Fitting a nanobody to a Rhizopus Tc1-like transposase domain

The surface this nanobody covers is formed by two helices and their adjoining loops, with a hydrophobic patch bordered by polar side chains and exposed backbone. It belongs to a Transposase Tc1-like domain-containing protein from Rhizopus, of which the sequence below may be a single domain.

Target: MTRSLSQGLQNSLRSLLSESDMSFDEIAQRLYVSKSTVSRYCNSWGIARPDNLGGRPSILSKTSKALMKRMVLNGELKTAKQVHRHFVNLYPKLTYYTILNALKSMDFKTSSQRKHLFYARSA

Starting nanobody: QVQLQESGGGLVQAGGSLRLSCAASRSLSSILAMNWYRQPPGMQRELVATIYVFGMTDYADSVKGRFTISRDRARNTVYLQMNSLKPEDTGVYYCNAAVPVPGSDTDPQYWGQGTQVTVSS

Here is the predicted structure of the unmutated complex.
């Protein structure tokens, strides 16, 4: 059984869902609630949002991302193109853009010359 | 969904070897990871070894250097070579496959029936 949020917190949540373009993840972080809580209230209140703002699901699983990171760090995959080529067998509709976004979220960048991936911790 | 069939278990004296096999009902190239788990008598099931779709492997500390996970992609089969067996390696060994689902943070897992390994003193 899930506890209800306070009325003040509900008011803030409704406002962010209705009046901002923040993703579910961003709203959850701002209000210190779970992403599932944000989704549950959005659905129960019937708030319409653009698909790209609803806390877009990652096509890649956590395990797939972890494997990807390890293979790049180990040097088994050197470029985003190589990463894409290897993972399409698991995810047939996987796009190169999704790979670039996933690698960026793991703090990898590409060198301007050979497009080799390198780890560059952003913080 | 994936069906998994283990074989190769049995009774062996300490210091001996066994090779377990796990045949999968679909191509290993579509399975993110194949795992071996074991359940010792009266204990919880524990992860023993993993082979990922691209060949990278992981082992539990208790079996490193003694067990080797491998595969034959043409036969859709994963193996666990168990050397220098100890009585504490006794248990039911399960094959497990993790299959990715786009848009899910978790990967559904499929289990075999298990094969008994008994290591006598």
């Amino acid at each position: 059984m899930t506890r209800s949020l306070s009325q003040g917190l509900q008011n803030s949540l409704r406002s962010l869902l209705s009046e901002s373009d923040m993703s579910f993840d961003e709203i959850a972080q701002r209000l210190y609630v779970s992403k599932s809580t944000v989704s549950r209230y959005c659905n129960s209140w019937g708030i319409a949002r653009p698909d790209n703002l609803g806390g877009r699901p990652s096509i890649l699983s956590k395990t797939s991302k972890a494997l990807m990171k390890r293979m790049v760090l180990n040097g088994e995959l050197k470029t985003a193109k190589q990463v894409h080529r290897h993972f399409v067998n698991l995810y047939p509709k996987l796009t190169y853009y999704t790979i670039l976004n996933a690698l960026k979220s793991m703090d990898f960048k590409t060198s301007s010359q050979r497009k080799h991936l390198f780890y560059a911790r952003s913080a | 969904q994936v069906q998994l069939q283990e074989s190769g278990g049995g009774l062996v004296q300490a210091g001996g070897s066994l090779r377990l096999s796990c045949a999968a009902s679909r191509s290993l190239s579509s399975i993110l990871a194949m795992n071996w788990y074991r359940q010792p008598p009266g204990m919880q099931r524990e992860l023993v070894a993993t082979i990922y779709v691209f060949g990278m492997t992981d082992y539990a500390d208790s079996v490193k250097g003694r067990f080797t996970i491998s595969r034959d992609r043409a036969r859709n089969t994963v193996y666990l070579q168990m050397n220098s067996l100890k009585p504490e390696d006794t248990g039911v060994y399960y094959c497990n496959a993790a299959v990715p689902v786009p848009g899910s943070d978790t990967d559904p897992q499929y289990w075999g029936q298990g094969t008994q390994v008994t290591v006598s003193s």

All structures and binding effects described here are computed predictions, not experimental results. Numbering runs sequentially along each chain and follows no antibody scheme. Each round mutates the parent, meaning the best nanobody so far.

1. Binder S30, in CDR1, grazes target N89 and L90. What does S30T do? The mutation is predicted to be helpful and joins the parent. T30 makes the same light contacts, while binder D107 loses a hydrogen bond to target T63, so the contacts do not explain the gain.

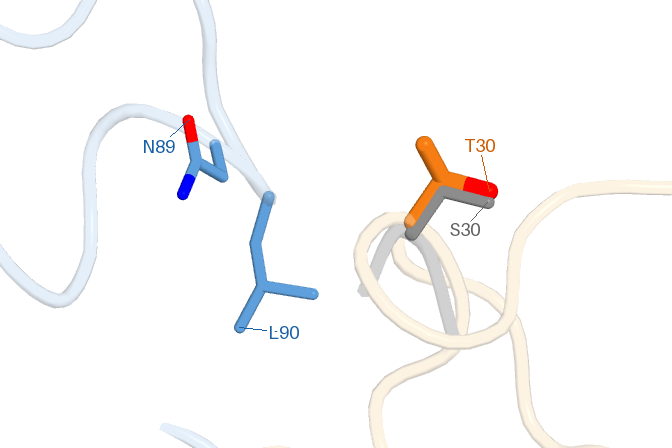
S30T beside target N89 and L90, with the old side chain gray, the new one orange and target residues blue. Here and below, any dashes link polar atoms that lie close in one sampled model; the text goes by what most predictions agree on, which may be fewer bonds.

2. Binder F54, in CDR2, rests against target L67, M71, H86 and F87, and P100, in CDR3, against target L90 and Y91. How do F54K and P100R fare together? They are predicted to be very harmful, and the parent stays. The variant cannot be placed reliably on the target. Bringing positive charges onto a largely hydrophobic surface is probably costly, though neither mutation can be blamed alone.

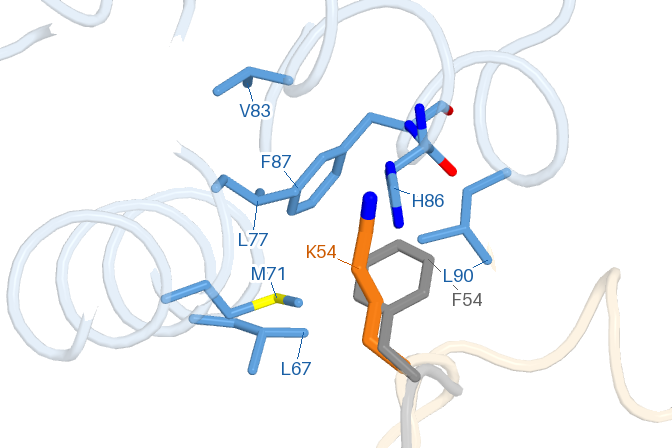
F54K laid onto the parent's pose, near target L67, M71, H86 and F87.

3. Near F54 and its hydrophobic contacts, binder D58 forms a salt bridge with target R70. What follows from F54H with D58G? The pair is predicted to be harmful and is dropped. No dependable model of the complex emerges. Histidine is more polar than phenylalanine and glycine cannot form the salt bridge, so either could be responsible.

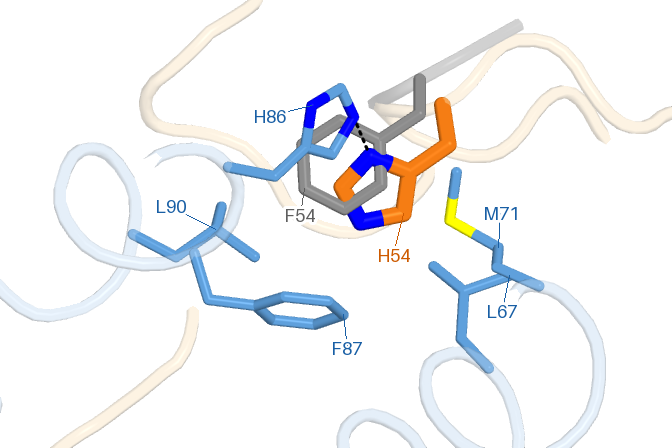
F54H among target L67, M71, H86, F87 and L90.

4. Binder I31, in CDR1, brushes target L90, while F54 spans target L67, M71, H86 and F87. What if I31V and F54V shorten both? The result is predicted to be harmful, leaving the parent unchanged. V31 keeps its light contact, but V54 no longer reaches target F87. Hydrogen bonds appear from binder G103 to target S58 and binder D107 to target T63. Valine may be too short for position 54, although its effect is not isolated.

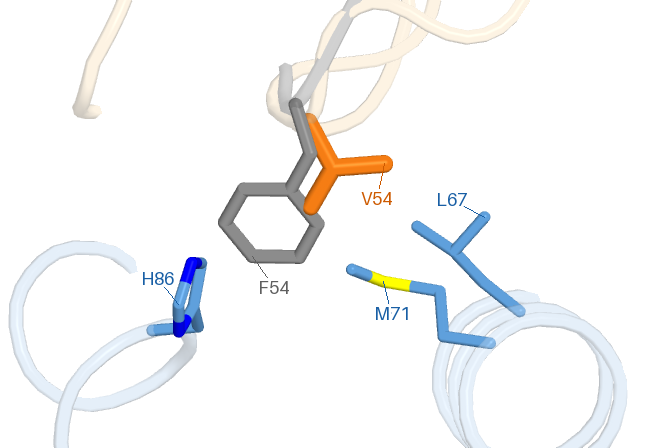
F54V with the parent laid onto the new pose, beside target L67, M71 and H86.

5. Binder T30 skims target N89 and L90, and M56, in CDR2, lies against target L67 and R70. What comes of T30Y with M56W? This combination is predicted to be very harmful and is discarded. Its placement is too uncertain to give contacts, so crowding by one or both large rings is only a guess.

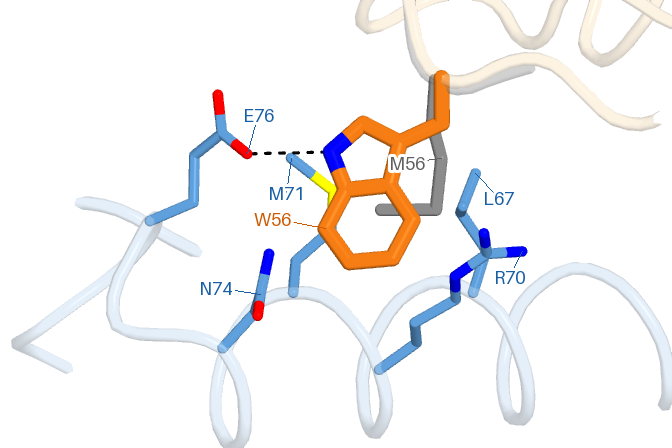
M56W near target L67, R70 and M71.

6. Binder M56 still meets target L67 and R70, and P102, in CDR3, touches target Y91. How do M56P and P102A fare? Together they are predicted to be helpful, and both are carried forward. P56 contacts target L67 and M71, A102 contacts target I59, and the backbone of binder T57 gains a hydrogen bond to target R70. Proline may steady CDR2 while alanine lets CDR3 adjust, but the credit cannot be divided.

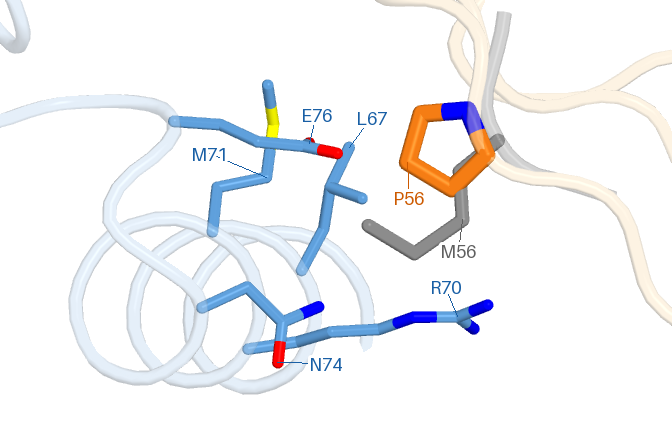
M56P near target L67, R70 and M71.

7. Binder V53, in CDR2, sits against target L90. What does V53F do? It is predicted to be harmful, so the parent stands. F53 reaches target L67, H86, F87 and L90, and binder F54 now also touches target L77. Binder L32 trades target S64 for L90, and binder P56 loses target L67. Adjacent phenylalanines may crowd the patch and displace their neighbours, offsetting the added contact.

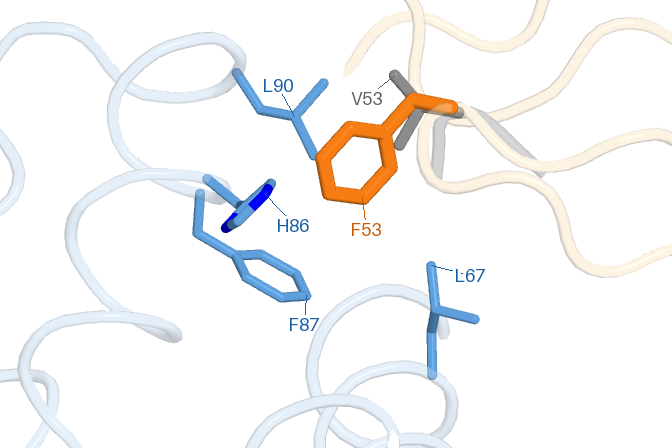
V53F among target L67, H86, F87 and L90.

8. Binder D107, in CDR3, hydrogen bonds to target S61. What happens with D107L? The mutation is predicted to be harmful and is not kept. L107 lies against target S61 and T63, but its side chain cannot hydrogen bond. The backbone bonds from binder G103 to target I59 and binder D105 to target K62 vanish, as does the contact of binder P56 with target M71. Aspartate probably helps align CDR3 along this polar edge.

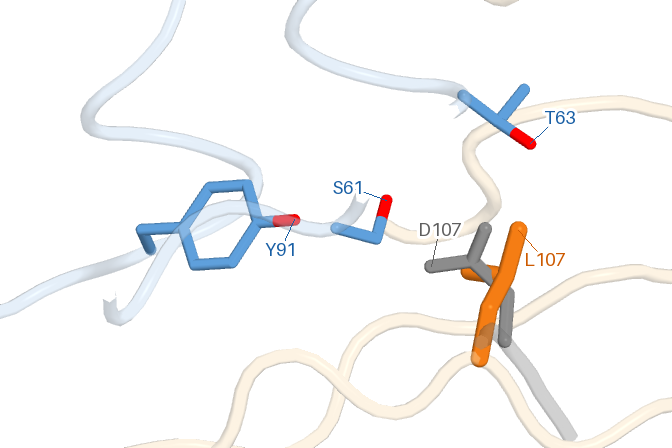
D107L beside target S61, T63 and Y91.

9. Binder T30 lightly meets target N89 and L90, and P56 rests on target L67 and M71. What do T30S and P56F bring? They are predicted to be harmful, and neither is retained. S30 keeps the light contacts and F56 adds target R70, but binder T57 loses its backbone bond to that arginine. Removing proline may loosen CDR2, and undoing the first round's mutation may also cost something.

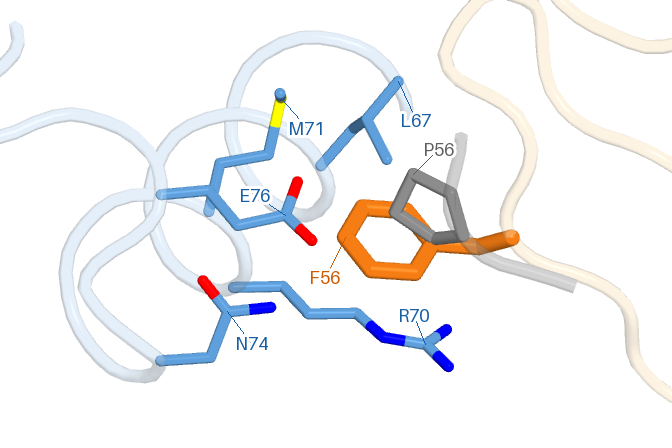
P56F near target L67, R70 and M71.

10. Binder S29, in CDR1, just reaches target N89 and L90, while P100 leans on target L90 and Y91. How does S29N with P100V turn out? The pair is predicted to be harmful and is set aside. N29 has no lasting contact, while V100 keeps proline's partners. Binder D107 gains hydrogen bonds to target T63, but binder G103 loses its backbone bond to target I59, and binder L32 and D105 lose packing against target S64 and K62, respectively. Proline may be shaping CDR3, though S29N could share the blame.

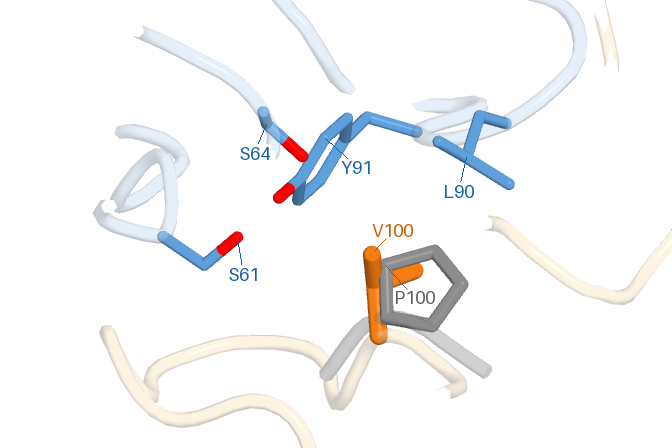
P100V among target S61, S64, L90 and Y91.

11. Binder S29 grazes target N89 and L90, and D58 pairs with target R70. What is the effect of S29A and D58L? It is predicted to be harmful, and the parent remains. A29 behaves like serine, but L58 only brushes target R70. Binder T57 loses its bond to that arginine and binder P56 loses target M71, while binder L32 gains target L90. The missing salt bridge is the likeliest cause, though it is not tested alone.

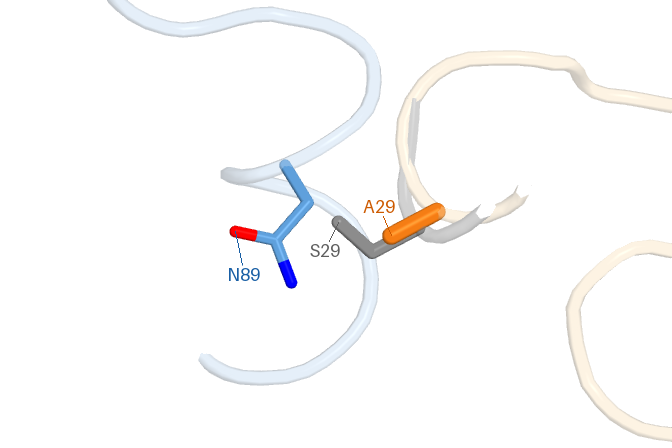
S29A beside target N89.

12. Binder L32, in CDR1, contacts target T63 and S64, and S104, in CDR3, skims target L60 and S61. What about L32I with S104G? These mutations are predicted to be harmful and are dropped. I32 meets target T63, L67 and L90, G104 adds a faint contact with target S58, and binder D107 gains a bond to target T63. The contacts offer no clear explanation, although glycine might make the loop too flexible.

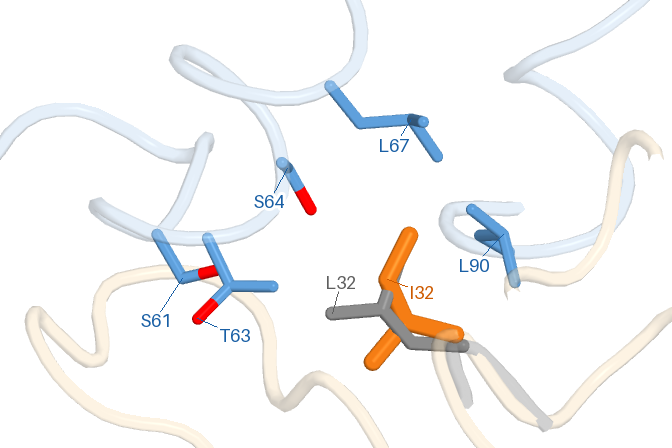
L32I among target T63, S64, L67 and L90.

13. Binder Y52, in CDR2, lies against target L67, and D58 holds its salt bridge to target R70. How do Y52N and D58E fare? They are predicted to be harmful, so the parent is kept. Both new residues retain those interactions, but binder P56 loses target L67 and M71, and binder L32 loses target S64. Losing the ring or lengthening the acid may shift how CDR2 sits.

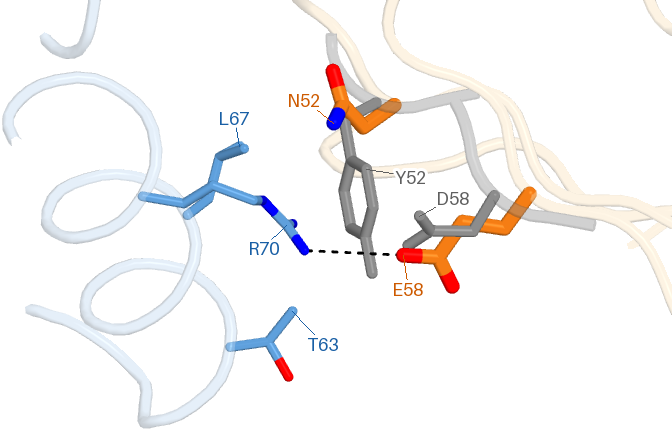
Y52N and D58E near target T63, L67 and R70.

14. Binder V53 touches target L90, and F54 in this parent covers target L67, M71, H86, F87 and L90. What happens when V53F comes with F54L? The pair is predicted to be helpful and enters the parent. F53 contacts target L67, H86, F87 and L90, L54 contacts target M71, H86 and F87, and binder L32 gains target L90. V53F alone is predicted to harm this same parent, so F54L makes the difference, plausibly by leaving room for the ring while staying hydrophobic. F54L by itself is untested.

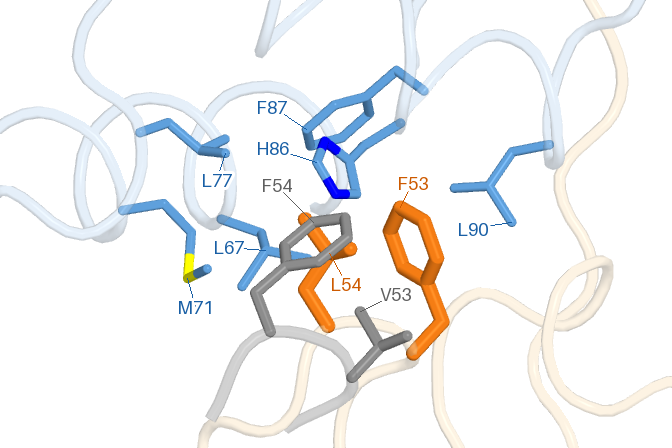
V53F and F54L among target L67, M71, H86, F87 and L90.

15. Binder G103, in CDR3, bonds backbone to backbone with target S58 and I59, and S104 brushes target S58, L60 and S61. What do G103I and S104G do? They are predicted to be harmful and are not adopted. I103 only grazes target P57, and G104 skims target P57, S58 and I59. The backbone bonds at 103 disappear, and binder D105 loses its bond and packing with target K62. A branched side chain may prevent the close approach that glycine allows, though S104G may contribute.

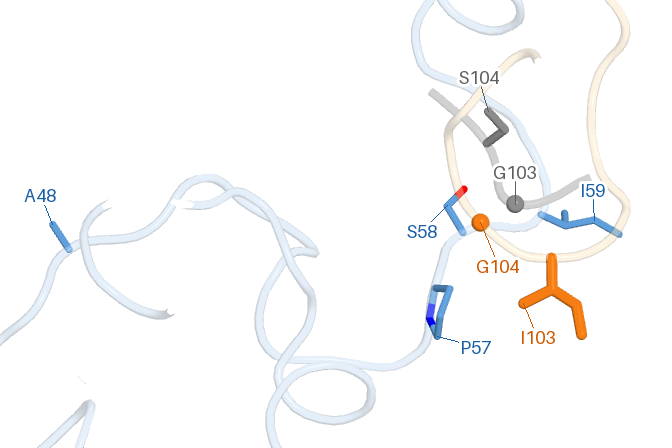
G103I and S104G near target P57, S58 and I59.

The best design comes from round 14 and carries S30T, V53F, F54L, M56P and P102A. Together these mutations are predicted to be very helpful relative to the start, and the interface is modelled with moderate confidence.

Final nanobody: QVQLQESGGGLVQAGGSLRLSCAASRSLSTILAMNWYRQPPGMQRELVATIYFLGPTDYADSVKGRFTISRDRARNTVYLQMNSLKPEDTGVYYCNAAVPVAGSDTDPQYWGQGTQVTVSS

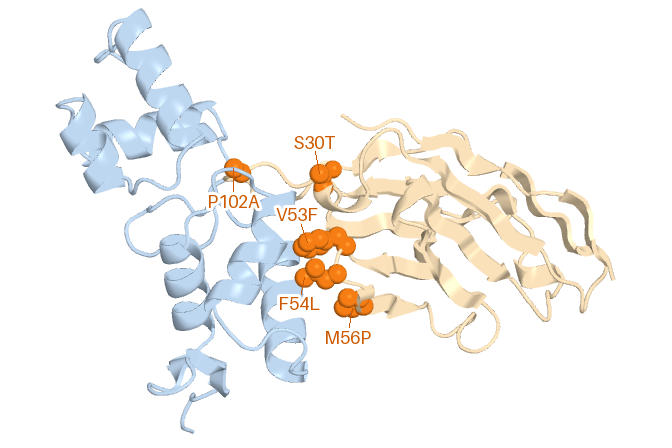
The final complex, with the target pale blue, the binder pale orange and side chains that differ from the start as orange spheres.

The predictions favor a binder whose CDR2 covers target L67, M71, H86, F87 and L90 with hydrophobic side chains sized to fit together: tyrosine at 52, phenylalanine at 53 paired with leucine at 54, and proline at 56. Binder L32 and P100 extend that cover, and threonine is preferred to serine at 30. At the rim, target R70 takes a salt bridge from binder D58 and a hydrogen bond from the backbone of binder T57. In CDR3, the favored arrangement has a small A102 against target I59, G103 and D105 bonding to the backbone of target S58, I59 and K62, and a polar D107 facing target S61.

The predictions disfavor phenylalanine at both 53 and 54, and leucine at 107. Less certainly, because these mutations come in pairs, they argue against charged, polar or short residues at 54, large rings at 56, and replacing binder Y52, D58, P100 or G103. Added contact alone is not enough, and the favored designs fill the hydrophobic patch while keeping the salt bridge and backbone bonds around it.